# A binder for an arylsulfate sulfotransferase-like protein

Our target is an arylsulfate sulfotransferase-like protein from Hyphomicrobiales, possibly one domain of it.

Target sequence: MKSPVVKRSIVVAGHKTSVSLEEAFWNGMKEISGLRNMTLSELVGEIDGNRQQGNLSSAIRLFVLDYFKSRAMAAIQAEKVPAQ

Starting binder: SEEEEEELEEEIKYLVKNLSKKQARQLLRQAKKLRKLAKLGEKNVEKELKKVKKKKKSEEEEEEEEELEDVLRMIRMEKVLASVKIRQVRKVMS

Predicted structure:
């Protein structure tokens, strides 16, 4: 078992919130926040502000999955276009 | 559903058929990573859903259960998509 759940206290909308996620998802969040040049708390705040339902941990999991899925497909599509 | 999965399989088959060897290897690596993440998320959401189902529930807790079921469904769809990508890439690389 190689991705234990890690609990972090994050400030969201001016108050502390506890978020529990697998290490692999925290690593994904750190990567995304770095690429977007923002803090982890800022990224969590964006996800929280845009989610419509579900708990915050689940919203973050879906966000991370969707982010890397979409990024991979965009890279593949860009290569096909310049193949001339 | 099985019908949705078959449609997805045909769509991915078409995509993969036109990839270069480099693109196919990249897609395989990325699909394996995404499947692993989705499986981890699925396990923990299933665990949380079991806890919610065991409680005597108010109307608000019934809404929480329904939301968790929706999240689980979405994670499983991501897992299925990744699995289809892995299967299709392996067919063309074999």
């Amino acid at each position: 078992m190689k991705s234990p759940v890690v609990k972090r206290s994050i400030v969201v909308a001016g108050h502390k919130t506890s978020v529990s996620l697998e290490e692999a998802f925290w690593n994904g969040m750190k990567e995304i926040s770095g690429l977007r040049n923002m803090t982890l708390s800022e990224l969590v705040g964006e996800i929280d502000g845009n989610r419509q339902q579900g708990n915050l941990s689940s919203a973050i999991r879906l966000f991370v999955l969707d982010y890397f899925k979409s990024r991979a497909m965009a890279a593949i599509q860009a290569e096909k276009v310049p193949a001339q | 559903s099985e019908e949705e999965e078959e449609e997805l399989e045909e769509e991915i088959k078409y995509l993969v058929k036109n990839l270069s060897k480099k693109q196919a290897r990249q897609l395989l690596r990325q699909a394996k990573k995404l499947r692993k993440l989705a499986k981890l998320g699925e396990k923990n959401v299933e665990k949380e859903l079991k806890k919610v189902k065991k409680k005597k529930k108010s109307e608000e807790e019934e809404e929480e259960e329904e939301e968790l079921e929706d999240v689980l469904r979405m994670i499983r769809m991501e897992k299925v998509l990744a699995s289809v990508k892995i299967r299709q890439v392996r067919k063309v690389m074999s």

Every structure and every binding outcome here comes from a computer model; nothing has been measured in the lab.

## E67R + L68V

We start on the binder's third helix. In the starting design, our first reference, E67 packs against the target's Q53 and hydrogen-bonds to the backbone of G54. Its neighbour L68 only grazes N55 and S58. The step puts arginine at 67 and valine at 68.

On this prediction, E67R + L68V would make binding much weaker, so the reference stays. R67 now just brushes Q53 and G54, and V68 has no lasting contact. Losing the hydrogen bond to G54 is a likely part of the cost, though the two mutations aren't separated.

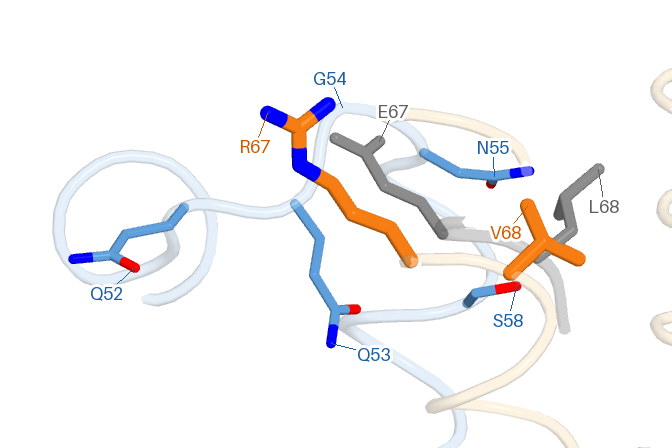
Close-up of E67R and L68V beside the target's Q53, G54, N55 and S58, with old side chains gray, new ones orange and target residues blue. Dashes in these pictures mark polar contacts in a single prediction; the discussion ignores those that don't recur across predictions.

## L37V + E67N

Position 67 comes up again, now as asparagine, together with L37V. L37 sits on the binder's second helix and packs on the target's A24 and F25.

In this model, L37V + E67N renders the binder far less sticky toward the target, and the reference is kept. The predicted pose is too uncertain to read contacts from. Valine is smaller than leucine and may fill the space by A24 and F25 less well, but N67 could equally be to blame.

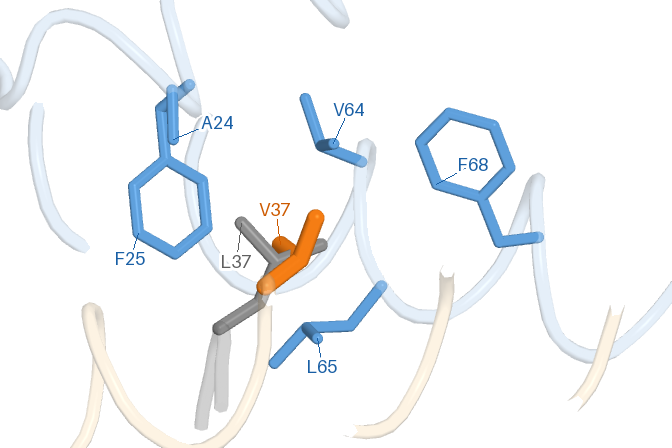
Close-up of L37V with the target's A24, F25, V64, L65 and F68.

## N44S + E48L

Further along helix 2, N44 packs on the target's E22 and hydrogen-bonds to it, while E48 hydrogen-bonds to N55. Serine replaces the first, leucine the second.

With N44S + E48L, binding is predicted to come out weaker than for the running best, which we keep. S44 holds its hydrogen bond to E22 but loses the packing. L48 makes only a light touch on R61. A leucine side chain can't hydrogen-bond, so the lost link to N55 probably hurts.

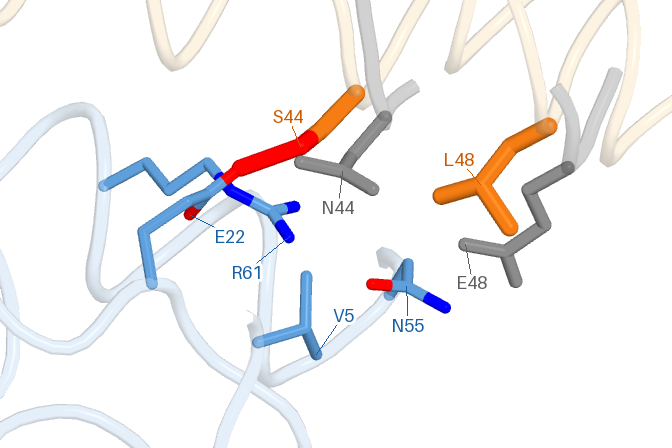
Close-up of N44S and E48L near the target's V5, E22, N55 and R61.

## K33Y + L34F + G41A + I75E

Four mutations arrive at once. On helix 2, K33 lightly touches the target's E31 and F68, L34 packs on L65, F68 and K69, and G41 skims E22, F25 and R61. On helix 3, I75 sits lightly against L62 and L65.

With K33Y + L34F + G41A + I75E, the binder is predicted to hold the target much less firmly, and the reference doesn't change. The model settles on no reliable pose. One suspect is I75E, which brings a charge to two greasy leucines, but nothing here isolates it.

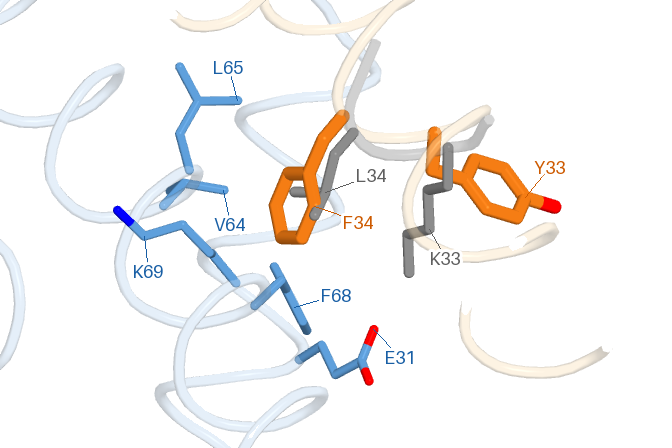
Close-up of L34F and K33Y, laid onto the earlier design's pose, with the target's E31, V64, L65, F68 and K69.

## L68D + E78R

Back on helix 3, L68 becomes aspartate and E78 becomes arginine. E78 packs on the target's K69 and forms a salt bridge with it, although it also lies near the like-charged D66.

Against the running best, L68D + E78R is predicted to leave the binder a far poorer binder, so the reference stands. Again there is no trustworthy pose. Arginine would put a positive charge where K69 already has one, which is a plausible problem, with L68D as a second possible cause.

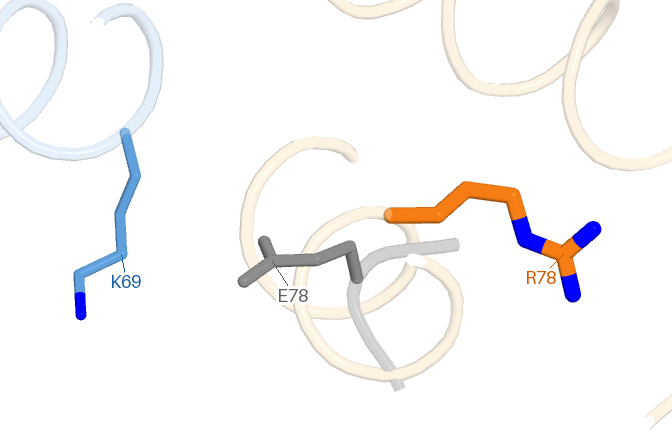
Close-up of E78R facing the target's K69.

## L19S + L27I + L34F + E48N

This step pairs a loop residue with three from helix 2. L19 lightly touches the target's I76, and L27 packs on that same residue. L34 covers L65, F68 and K69, and E48 hydrogen-bonds to N55.

For the L19S + L27I + L34F + E48N variant, we'd expect binding to be far weaker than the running best's. The reference is still the starting design. With no dependable pose and four changes together, the contacts can't tell us which one matters.

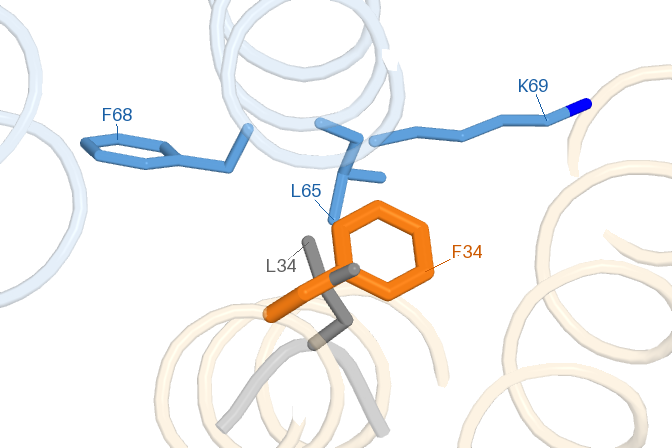
Close-up of L34F with the target's L65, F68 and K69.

## L40I + E78F

L40, on helix 2, packs on the target's S3. E78, on helix 3, has its salt bridge to K69. They become isoleucine and phenylalanine.

On this prediction, L40I + E78F would make binding stronger, and this variant becomes the reference. I40 now reaches E22 as well as S3. F78 gives up the salt bridge and packs on L65, D66 and K69. The added nonpolar contact with L65 may help, though the two mutations share the credit.

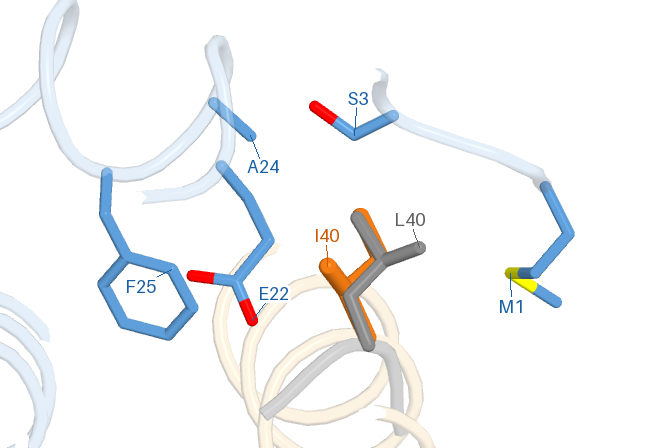
Close-up of L40I with the target's M1, S3, E22, A24 and F25.

## Q30N + V71T + M74K + K85L

In the new reference, Q30 on helix 2 packs on the target's R71 and A72. On helix 3, V71 packs on S58 and L62, M74 packs on L62, and K85 lightly touches K69 and A72.

In this model, Q30N + V71T + M74K + K85L renders the binder stickier toward the target, so it is carried forward. T71 and K74 keep their predecessors' contacts, while N30 keeps only A72. L85 lies lightly along A72, M73 and I76, a largely greasy patch that should suit leucine better than lysine. That is an inference from a bundle of four.

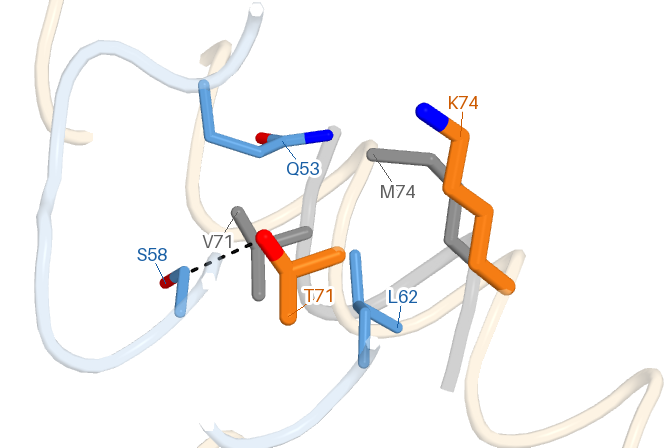
Close-up of V71T and M74K with the target's Q53, S58 and L62.

## Q23N + K33M + N44Q + E67D

On helix 2, Q23 only skims the target's E79, K33 sits near the like-charged R71, and N44 both packs on and hydrogen-bonds to E22. E67 on helix 3 hydrogen-bonds to the backbone of G54.

With Q23N + K33M + N44Q + E67D, binding is predicted to come out stronger than for the running best, and the variant takes over as the reference. N23 hydrogen-bonds to E79 and packs on A75. M33 packs on F68, Q44 keeps only the packing on E22, and D67 bonds to the backbones of G54 and N55 while packing on Q53. Removing the K33–R71 charge clash is one likely contributor among several.

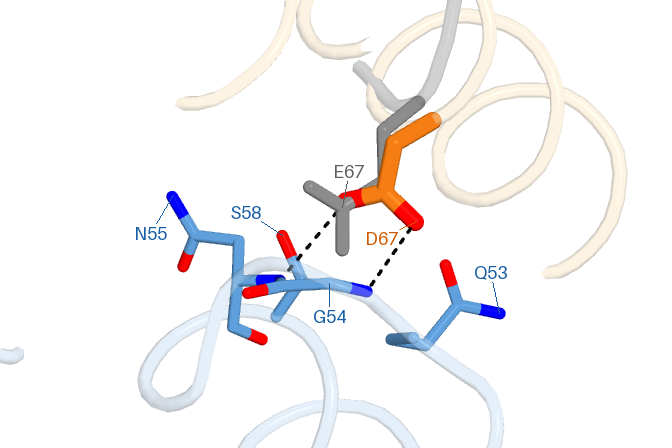
Close-up of E67D with the target's Q53, G54, N55 and S58.

## L27I + L37E + I40D + F78M

Three of these mutations are on helix 2. There L27 packs on the target's A72 and I76, L37 on A24, F25 and F68, and I40 on S3 and E22. The fourth, F78 on helix 3, packs on L65, D66 and K69.

With L27I + L37E + I40D + F78M, the binder is predicted to hold the target much less firmly, so the reference remains. M78 keeps all of F78's contacts. E37 keeps F68 but loses A24 and F25, and D40 is down to light touches on K2, S3 and E22. A charged side chain is probably a poor match for the greasy surface under position 37.

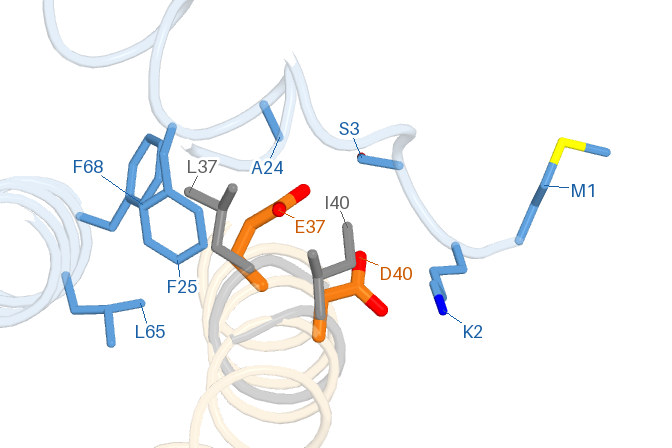
Close-up of L37E and I40D with the target's K2, S3, A24, F25 and F68.

## L27V + M33W

Position 27 returns as valine, alongside a tryptophan at 33, where methionine packs on the target's F68.

Against the running best, L27V + M33W is predicted to leave the binder more or less unchanged, and the reference stays. V27 keeps I76 and swaps A72 for A75. W33 still packs on F68, as a large aromatic plausibly can.

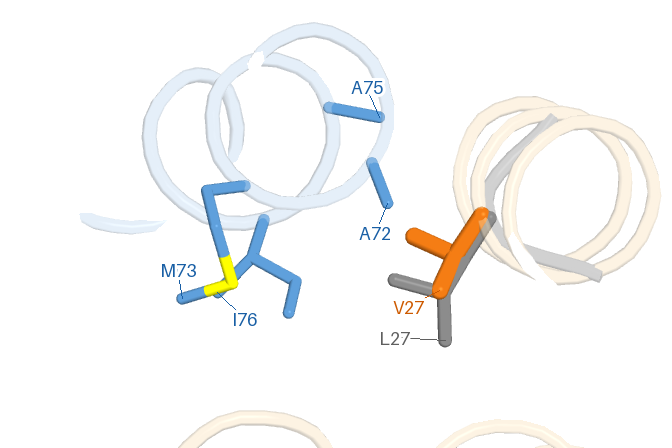
Close-up of L27V with the target's A72, M73, A75 and I76.

## L27I + A38L + D70E + L81D

L27 changes to isoleucine again. A38, also on helix 2, lightly touches the target's L65. On helix 3, D70 grazes Q53 and L81 packs on K69.

For the L27I + A38L + D70E + L81D variant, we'd expect binding to be far weaker than the running best's, and the reference is retained. The contacts don't explain it: L38 now packs on L65, and D81 even gains a salt bridge with K69. Some contacts are lost elsewhere, but nothing clearly accounts for so large a drop.

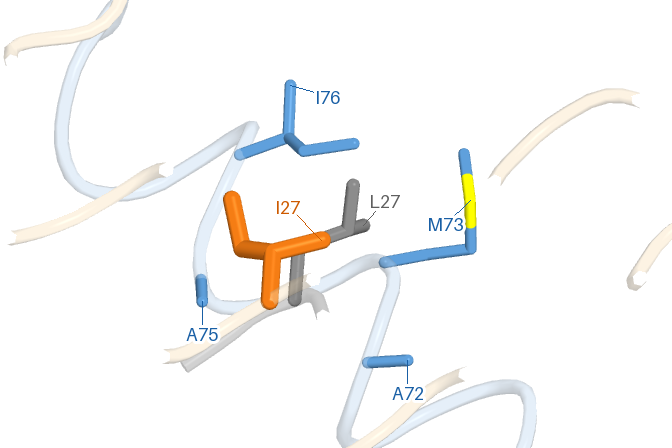
Close-up of L27I with the target's A72, M73, A75 and I76.

## L19R + L27V + L37A + I40K

In the reference, L19 packs on the target's I76 and E79. L27, L37 and I40 hold the helix 2 contacts we have just met.

On this prediction, L19R + L27V + L37A + I40K would make binding weaker, so nothing is carried forward. R19 forms a salt bridge with E79 but loses I76. A37 loses A24, and K40 trades S3 and E22 for a spot near the like-charged K2. That repulsion may contribute, as may the smaller side chain at 37.

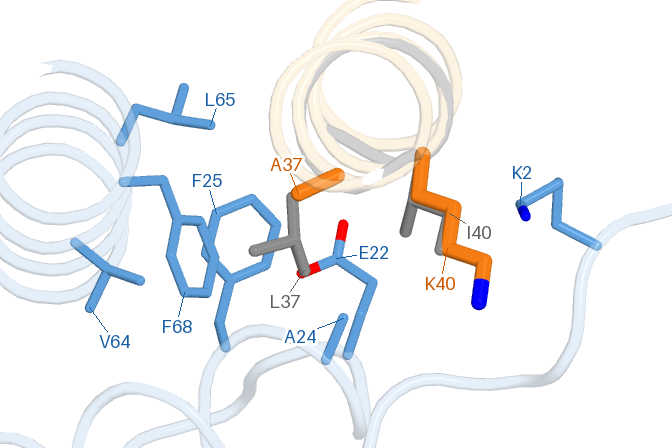
Close-up of L37A and I40K with the target's K2, E22, A24, F25 and F68.

## L27M + F78L + L81M + L85W

Now four greasy residues are exchanged for other greasy ones. L27 packs on the target's A72 and I76, F78 on L65, D66 and K69, L81 on K69, and L85 on M73.

In this model, L27M + F78L + L81M + L85W renders the binder neither clearly more nor clearly less sticky toward the target. The reference stays. L78 keeps only L65, while W85 spreads over K69, A72 and M73. Nonpolar character is preserved throughout, which may be why so little changes.

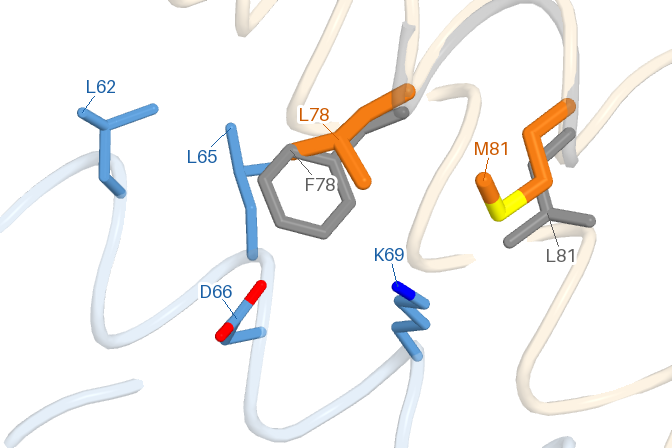
Close-up of F78L and L81M with the target's L62, L65, D66 and K69.

## N30W + F78L

F78L comes back, this time with tryptophan at 30, where asparagine packs on the target's R71 and A72.

With N30W + F78L, binding is predicted to come out about equal to the running best, which we keep. W30 adds F68 to its contacts, and L78 holds L65 and K69. The extra aromatic contact brings no visible gain, and the contacts don't say why.

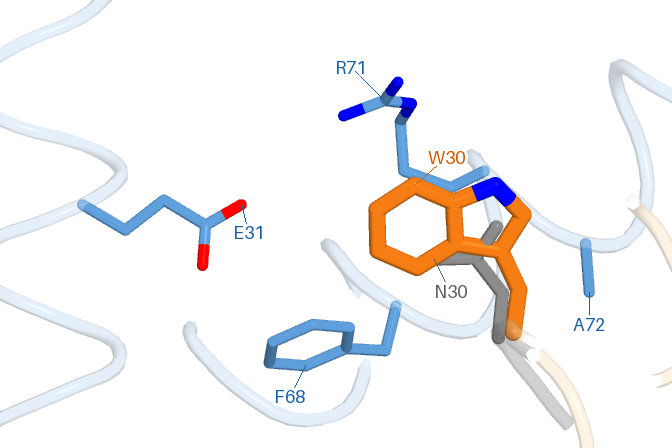
Close-up of N30W with the target's E31, F68, R71 and A72.

## D67E + K74Y

On helix 3, D67 goes back to glutamate, and K74, which packs on the target's L62, becomes tyrosine.

With D67E + K74Y, the binder is predicted to hold the target about as firmly, and the reference is unchanged. E67 keeps its hydrogen bond to the backbone of G54 but loses N55 and the packing on Q53. Y74 still packs on L62. Both acids can make the G54 bond, which may explain the small effect.

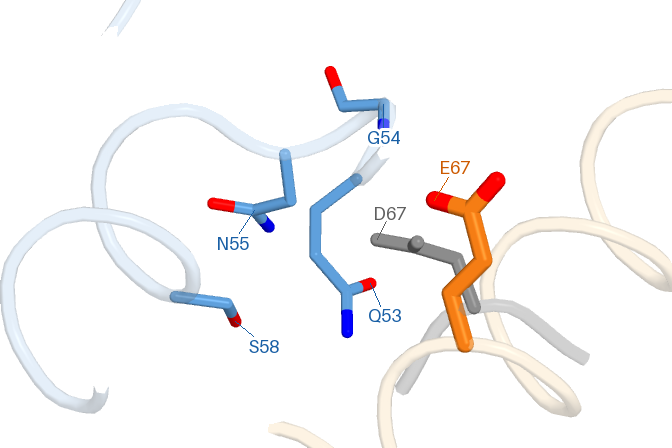
Close-up of D67E with the target's Q53, G54, N55 and S58.

## A38S + D70N + F78D + L81M

A38 and D70 make only light contacts, with the target's L65 and Q53. F78 and L81 both pack on K69.

Against the running best, A38S + D70N + F78D + L81M is predicted to leave the binder about as good a binder as before, so the reference stays. D78 forms a salt bridge with K69 but gives up L65 and D66. M81 and N70 have no stable contact. The new charge pairing may offset the lost packing.

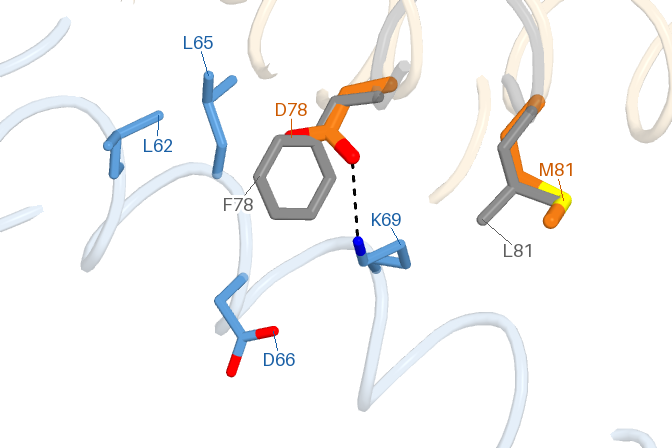
Close-up of F78D and L81M with the target's L62, L65, D66 and K69.

## The final design

The best design is the reference set by Q23N + K33M + N44Q + E67D, which also carries the two earlier sets of accepted mutations. It is predicted to bind far better than the start.

Final binder: SEEEEEELEEEIKYLVKNLSKKNARQLLRNAKMLRKLAKIGEKQVEKELKKVKKKKKSEEEEEEEEDLEDTLRKIRMFKVLASVLIRQVRKVMS

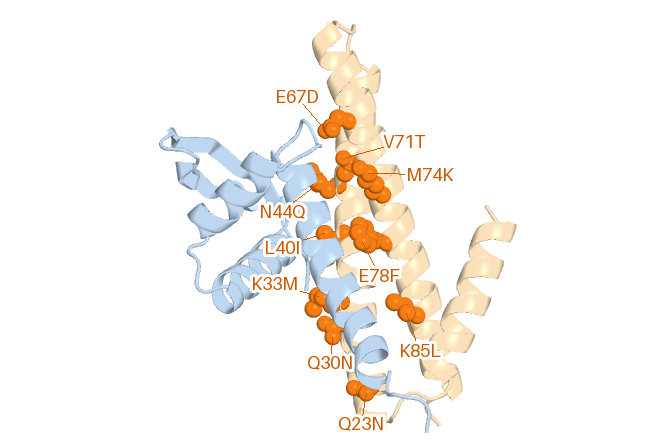
The whole final complex, target pale blue and binder pale orange, with the side chains that differ from the start as orange spheres.

## What this target wants from a binder

The predictions favor a greasy stripe along helix 2. Leucine at 37 covers the target's A24, F25 and F68, and valine, alanine and glutamate there all appear in weaker variants, though always in company. Position 40 favors isoleucine over aspartate or lysine, with the same caveat. Leucine at 34 is the safe choice, since phenylalanine appears only in failed bundles. Position 27 tolerates valine or methionine, and 33 accepts methionine or tryptophan against F68.

On helix 3, the predictions favor an acid at 67, aspartate or glutamate, to hydrogen-bond to the backbone of G54; arginine and asparagine both sit in much weaker variants. Position 78, by K69, accepts phenylalanine, leucine or aspartate, but arginine looks risky. Position 85 suits leucine or tryptophan.

At the edges, polar partners help make the contacts: asparagine at 23 for E79, and glutamate at 48 for N55, whose two replacements both come in weaker variants. What to avoid, then, is charge over the A24 and F25 surface, and positive charge facing K2 or K69.